# Shaping a minibinder for a Spherulation-specific family 4 protein

A tyrosine sits on a loop of the target, offering both an aromatic ring and a hydroxyl group to a partner. Nearby lie a helix and a strand with backbone groups available for pairing. The target is a Spherulation-specific family 4 protein from Pleosporales, possibly just one domain of it, and the binder has 66 residues. All structures here are computed, as is every verdict on whether binding rises, falls or holds.

Target sequence: MALSVILPLYVYPSVGAWEPLFEMAASYPRVQFTAVVNPHSGPGVDPLPDATYQLSIERLNSLENVRTIGYVATTWCAKNMSSALDEVALYAGWASKAPSLAMSGIFFDETPTHYTTEYASYLQTLSEAVRSSPGLMDGYVGKKFSCSVISHALCVLEGRSR

Starting binder: MKKIIEVPFEKDDPNLSPKERKELNAKTLKKVLEDNGVKVSDEFISFLVDVFGDEGPVTIVVETDQ

Co-folded model of the target and the binder:
Amino acid sequence: MALSVILPLYVYPSVGAWEPLFEMAASYPRVQFTAVVNPHSGPGVDPLPDATYQLSIERLNSLENVRTIGYVATTWCAKNMSSALDEVALYAGWASKAPSLAMSGIFFDETPTHYTTEYASYLQTLSEAVRSSPGLMDGYVGKKFSCSVISHALCVLEGRSR
Amino acid sequence: MKKIIEVPFEKDDPNLSPKERKELNAKTLKKVLEDNGVKVSDEFISFLVDVFGDEGPVTIVVETDQ
Repeated sequence: MALSVILPLYVYPSVGAWEPLFEMAASYPRVQFTAVVNPHSGPGVDPLPDATYQLSIERLNSLENVRTIGYVATTWCAKNMSSALDEVALYAGWASKAPSLAMSGIFFDETPTHYTTEYASYLQTLSEAVRSSPGLMDGYVGKKFSCSVISHALCVLEGRSR
Repeated sequence: MKKIIEVPFEKDDPNLSPKERKELNAKTLKKVLEDNGVKVSDEFISFLVDVFGDEGPVTIVVETDQ
């Protein structure tokens, strides 16, 4: 039996703040931890997060049973597509700056719970950008379970990018 | 095979202290995991509750070996 969890790691990595995750990942090597990294309700505007985030992400990515994914809010598909794609590209660019900072994929938040063709097209475009980005190591797309639109477009909550 | 589970953490009840909310959410999480054949320590349960805090619902993927 295998357990996998998606963790909203929405706290600044001040001294000790991420240590419980490091300890649990070490104690439960058969559990897969997917940590959602959210420096600024998104990647922020700078090419990299601050130095404290960088060191802490590097430590997370050094663990065999931990992967990191970047937080992007879609505002129920109202966020301008080019703005959402820019955020995806910022996370993907972390890998170019430092391989130890590479994200495995993206977690899309604030996604609709019901289907329209417009929502599906919007989310499919974002999902394809994630899957095709070399800077996002696994092309992983995470979502809240209540978003049926992503299920139709992606067939992926975890591991389906194989 | 993968089974995806949403765990309905309590986050808005004004009658619960933070401690009471954590205890309730730990009980809920433990029951959901046990109902799906997952056995983990109470320490691991507490860690998940602490990390998720008020961010529910919690996403868990269970992959059975069969």

The binder's second helix lies across the target's Leu7, Met24 and that tyrosine, Tyr28. Its second strand pairs with the target's Ala2, Ser4 and Ile6. Each mutant carries replacements in the binder and is compared with the parent, the best design so far.

## Mutant 1

What happens on changing serine 41 to glycine and isoleucine 60 to leucine? Predicted binding is improved, and both replacements are carried forward. Gly41, in a loop, hydrogen-bonds to the target's Tyr28 through its backbone, and the binder's Glu43 adds another bond there. On the second strand, Leu60 reaches the target's Leu3 as well as Val5, which isoleucine already touched. Either change could be responsible.

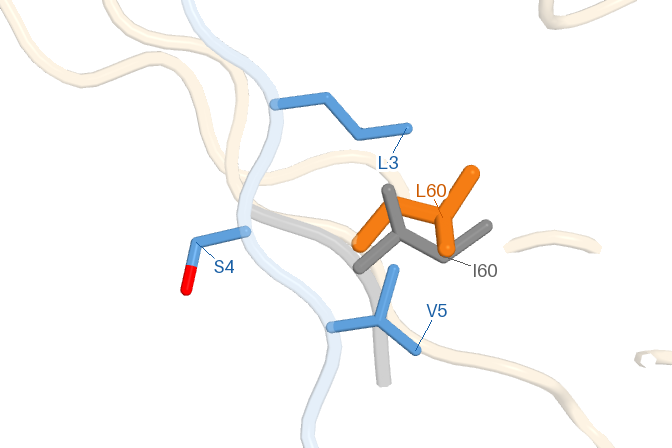
Isoleucine 60 to leucine beside Leu3, Ser4 and Val5, with the old side chain gray, the new one orange and target residues blue. Throughout, dashed lines are the polar contacts of just the one model drawn; only those that persist from model to model count as bonds in the text.

## Mutant 2

How do glutamate 43 to tyrosine and leucine 60 to phenylalanine fare? The pair is expected to reduce affinity. On the second helix, Tyr43 still touches the target's Met24 but hydrogen-bonds to Glu23 instead of Tyr28. Phe60 meets the same target residues as leucine, so its extra bulk finds no new partner.

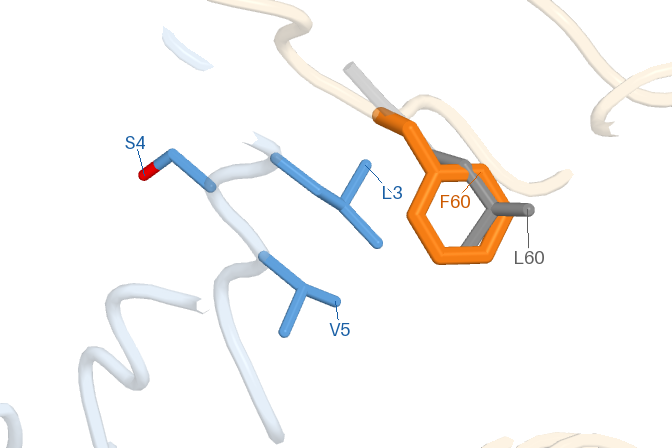
Leucine 60 to phenylalanine near the target's Leu3, Ser4 and Val5.

## Mutant 3

What follows from changing phenylalanine 44 to asparagine? Predicted binding is sharply reduced, and the mutant cannot be placed reliably on the target. The ring projects from the second helix among the target's Leu3, Met24, Tyr28, Val31 and Phe33. A small polar amide probably leaves this greasy hollow unfilled and finds few hydrogen-bond partners.

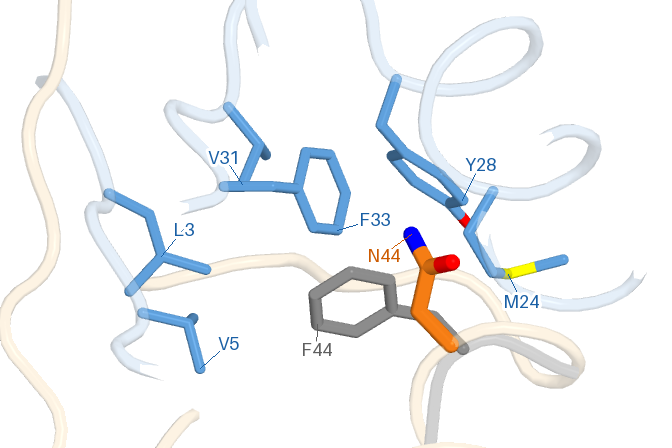
Phenylalanine 44 to asparagine, overlaid on the parent's pose, among the target's Leu3, Met24, Tyr28 and Phe33.

## Mutant 4

And phenylalanine 44 to leucine? Predicted binding is essentially unchanged, so the parent stays. Leucine loses the target's Leu3 and Val31 but keeps Met24, Tyr28 and Phe33. Hydrophobic character seems to matter more here than aromaticity.

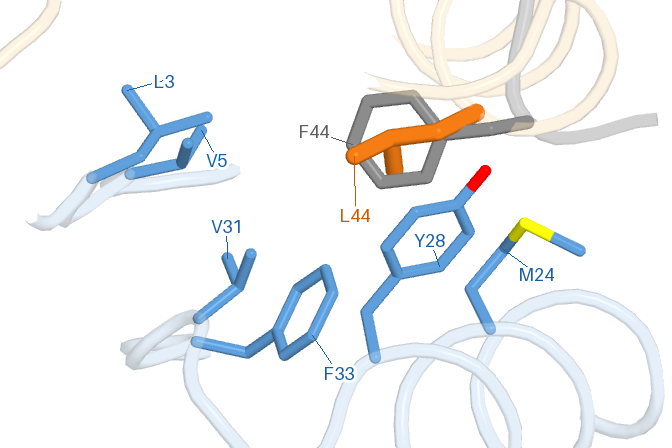
Phenylalanine 44 to leucine among the target's Leu3, Met24, Tyr28 and Phe33.

## Mutant 5

What about glutamate 43 to leucine with valine 61 to isoleucine? Affinity is expected to stay about level, and neither is kept. Leu43 cannot hydrogen-bond to the target's Tyr28 and only grazes Met24. Ile61 preserves the strand's backbone bond to the target's Ser4 and adds side-chain contact there. A loss and a gain may cancel.

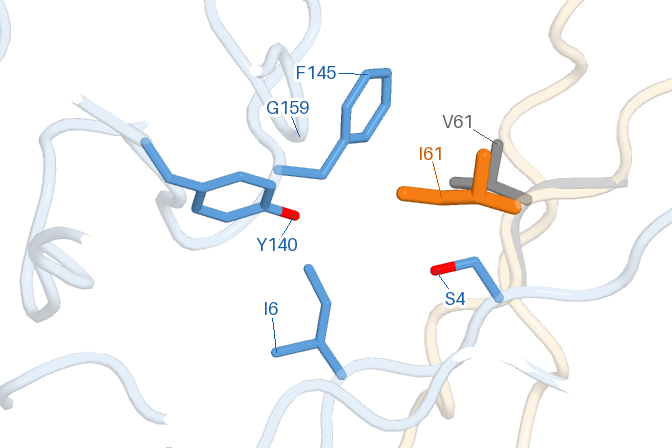
Valine 61 to isoleucine near the target's Ser4, Ile6 and Tyr140.

## Mutant 6

What if valine 61 to isoleucine comes with glutamate 63 to aspartate? This combination is expected to enhance affinity and becomes the parent. Ile61 again adds contact with the target's Ser4, while Asp63, further along the strand, retains the backbone bond to Ala2. The added packing is a plausible cause, but neither replacement is tested alone.

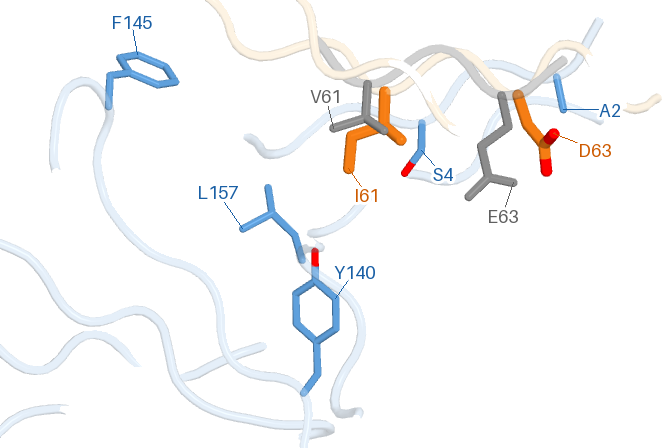
Valine 61 to isoleucine and glutamate 63 to aspartate, with the target's Ala2 and Ser4.

## Mutant 7

What comes of glutamate 43 to isoleucine and isoleucine 61 to leucine? Predicted binding falls steeply. Both positions keep their target partners, Met24 and Ser4 respectively, while the binder's Leu33 and Val38 lose touch with the target's Leu3. These modest shifts do not explain so large a drop.

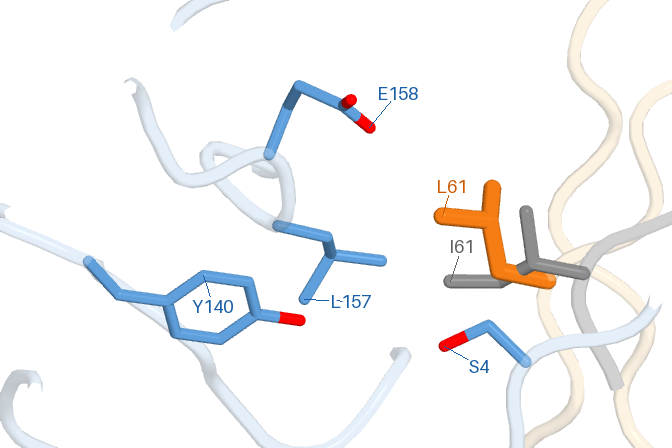
Isoleucine 61 to leucine near the target's Ser4, Tyr140 and Leu157.

## Mutant 8

How does phenylalanine 44 to leucine behave alongside isoleucine 61 to lysine? Predicted binding is reduced. Leu44 again gives up the target's Leu3 and Val31, while Lys61 keeps both the bond and the contact with Ser4. Since Leu44 was tolerated in an earlier parent, suspicion falls on the charged, flexible lysine, or on the combination.

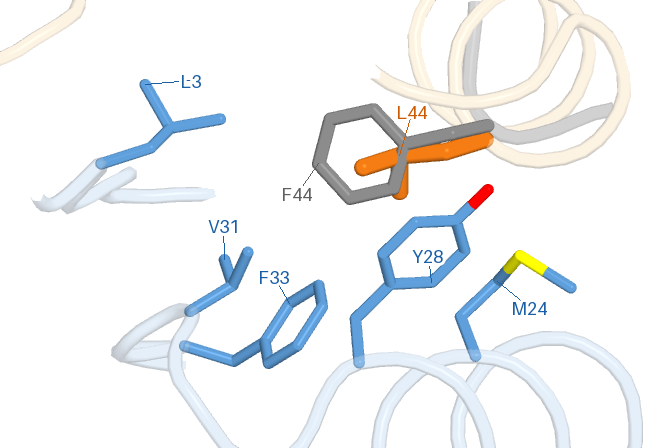
Phenylalanine 44 to leucine beside the target's Leu3, Met24, Val31 and Phe33.

## Mutant 9

Does changing proline 57 to lysine matter? Predicted binding holds roughly steady, and the parent stays. This loop proline rests against the target's Phe145, whereas lysine finds no lasting partner. The contact appears dispensable.

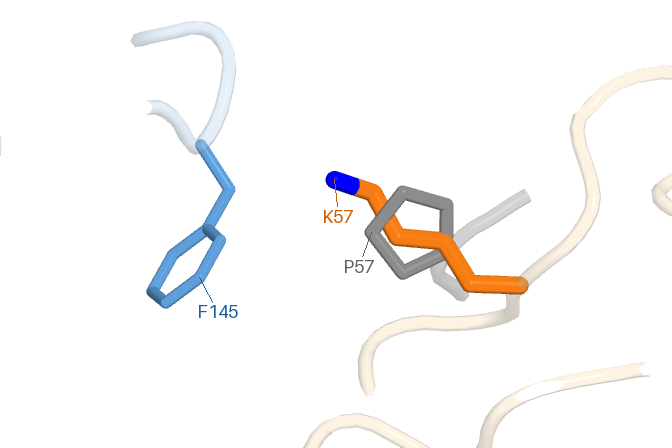
Proline 57 to lysine near the target's Phe145.

## Mutant 10

What does isoleucine 61 to threonine do? Little change in affinity is expected, and it is not kept. Threonine loses side-chain contact with the target's Ser4 but preserves the backbone bond. Like isoleucine, it branches at the beta carbon, a shape that suits strands and may matter more than that contact.

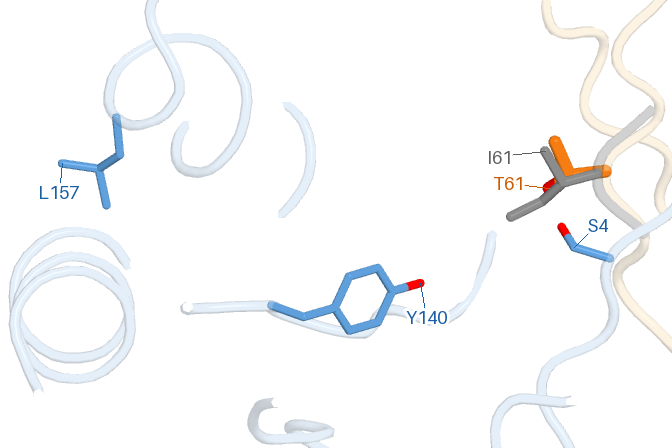
Isoleucine 61 to threonine near the target's Ser4, Tyr140 and Leu157.

## Mutant 11

What results from phenylalanine 52 to leucine and threonine 64 to aspartate? Together they are expected to reduce affinity. Leu52, on the second helix, still meets the target's Leu7 and Pro8, though with a smaller side chain. Asp64, in the tail, loses threonine's contact with the target's Met1. Either could weaken the hydrophobic packing.

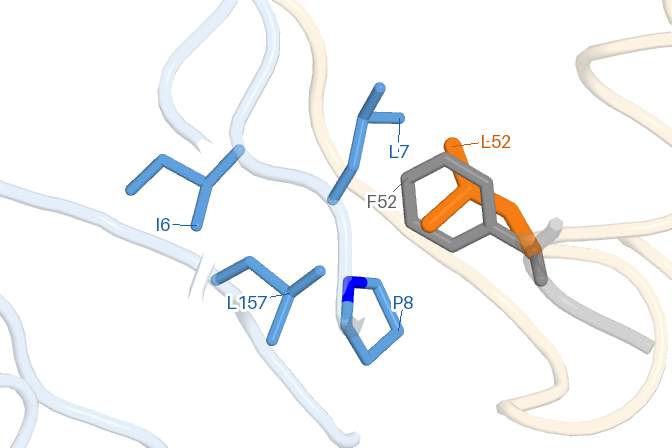
Phenylalanine 52 to leucine near the target's Leu7 and Pro8, with the parent overlaid on the mutant's pose.

## Mutant 12

What is the effect of isoleucine 4 to valine? Predicted binding is about the same, so the parent remains. On the first strand, isoleucine only brushes the target's Cys155, and the shorter valine makes no consistent contact. There seems little to lose here.

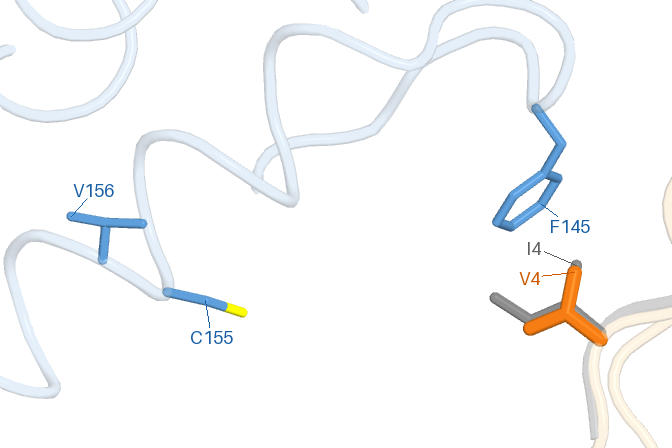
Isoleucine 4 to valine near the target's Phe145, Cys155 and Val156.

## Mutant 13

How about glutamate 6 to aspartate with leucine 48 to lysine? Predicted binding is greatly reduced, and no dependable arrangement of the complex emerges. In the parent, Glu6 on the first strand touches the target's Phe145, and Leu48 on the second helix skims Leu7. A charge at 48 might disturb the binder's own core, but the two effects cannot be separated.

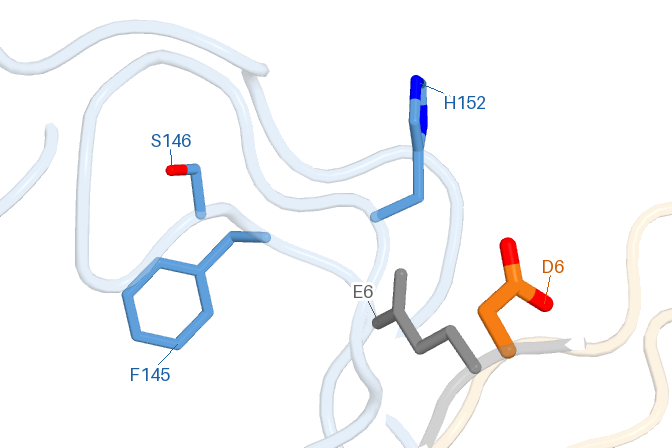
Glutamate 6 to aspartate near the target's Phe145, Ser146 and His152.

## Mutant 14

Where do leucine 60 to isoleucine and threonine 64 to valine lead? Affinity is expected to fall. Ile60 keeps the target's Val5 but loses Leu3, reversing the contact gained in mutant 1, and Val64 drops its contact with Met1. Both loosen the hold near the start of the target's chain, so both are suspects.

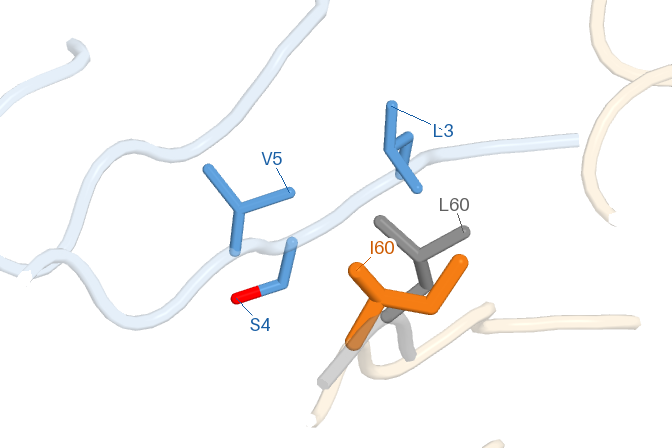
Leucine 60 to isoleucine beside the target's Leu3, Ser4 and Val5.

## Mutant 15

What happens with threonine 59 to tyrosine? Predicted binding is improved, and this mutant becomes the parent. Threonine, on the second strand, touched the target's Phe145. Tyrosine instead lies against Ile6 and Phe107 and forms a backbone bond with Ile6. Its broad ring probably covers this hydrophobic surface better. The binder's helix also gains contacts with the target's Pro8, Leu9 and Pro20, although some with Leu3 and Leu7 disappear.

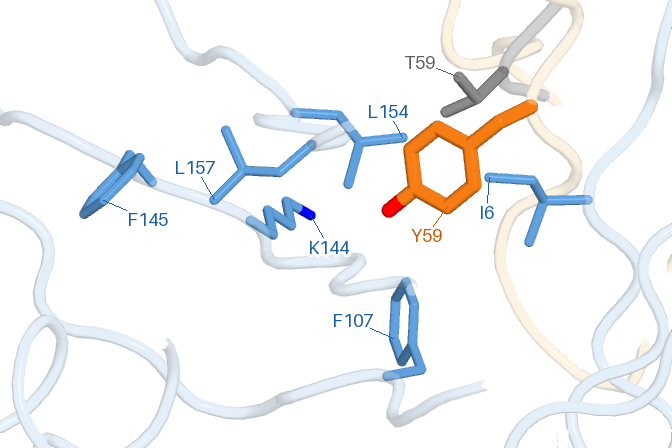
Threonine 59 to tyrosine among the target's Ile6, Phe107 and Phe145.

## Mutant 16

How does phenylalanine 44 to leucine fare with glutamate 55 to asparagine? A large loss of affinity is predicted. Leu44 gives up the target's Leu3, and Asn55, at the end of the second helix, loses glutamate's contacts with Pro8 and Tyr10. The shorter side chain at 55 may be the main cost, though Leu44 is not tested alone in this parent.

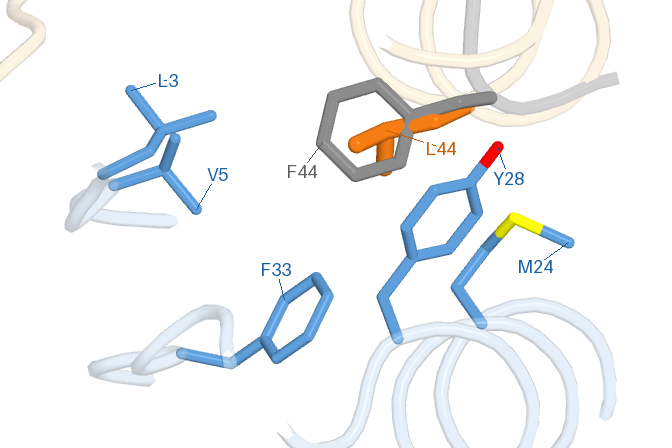
Phenylalanine 44 to leucine near the target's Leu3, Val5, Met24 and Phe33.

## Mutant 17

What about isoleucine 61 to valine with aspartate 63 to tyrosine? Predicted binding drops markedly. Val61 still touches the target's Ile6, and Tyr63 leans on Ala2 and Ser4, but both positions lose their backbone hydrogen bonds. The binder's Tyr59 also leaves the target's Phe107. Valine supported strand pairing earlier, so the bulky tyrosine is the likelier disruptor.

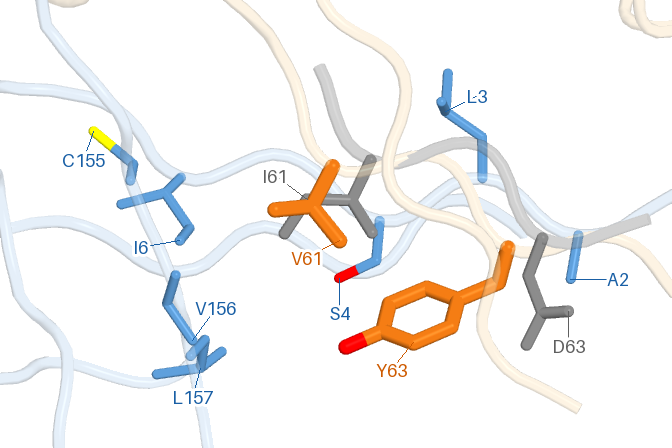
Isoleucine 61 to valine and aspartate 63 to tyrosine, with the target's Ala2, Ser4 and Ile6.

## What this target wants

The best design is mutant 15, which carries Gly41, Tyr59, Leu60, Ile61 and Asp63. Its modelled interface is confident, and its predicted binding is far better than that of the starting binder.

Final binder: MKKIIEVPFEKDDPNLSPKERKELNAKTLKKVLEDNGVKVGDEFISFLVDVFGDEGPVYLIVDTDQ

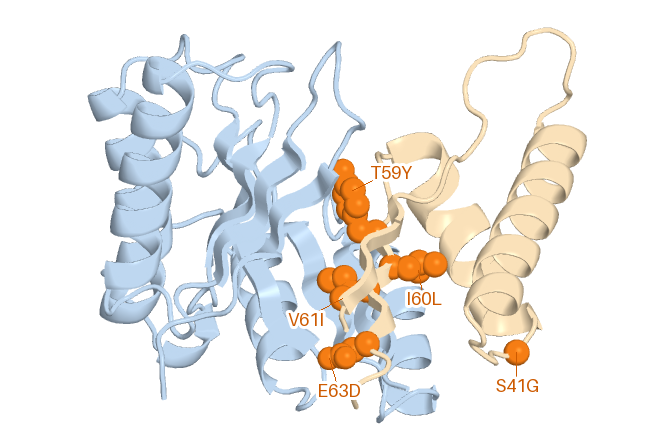
The final complex, with the target pale blue, the binder pale orange and side chains that differ from the start as orange spheres.

The predictions favor a binder strand whose backbone pairs with the target's Ala2, Ser4 and Ile6. Along it, they favor tyrosine at 59 against the target's Phe107, leucine at 60 against Leu3, a beta-branched residue at 61 and aspartate at 63.

On the helix, they favor a large hydrophobic side chain at 44, most safely phenylalanine. The binder's Phe47 and Phe52 cover the surface around the target's Leu7, Glu55 reaches Pro8 and Tyr10, and Gly41 and Glu43 hydrogen-bond to Tyr28.

The clearest thing to avoid is a small polar residue at 44. Lysine at 48, a shorter side chain at 55, leucine or lysine at 61, tyrosine at 63 and loss of threonine at 64 also accompany reduced predicted binding, though each appears only in paired replacements.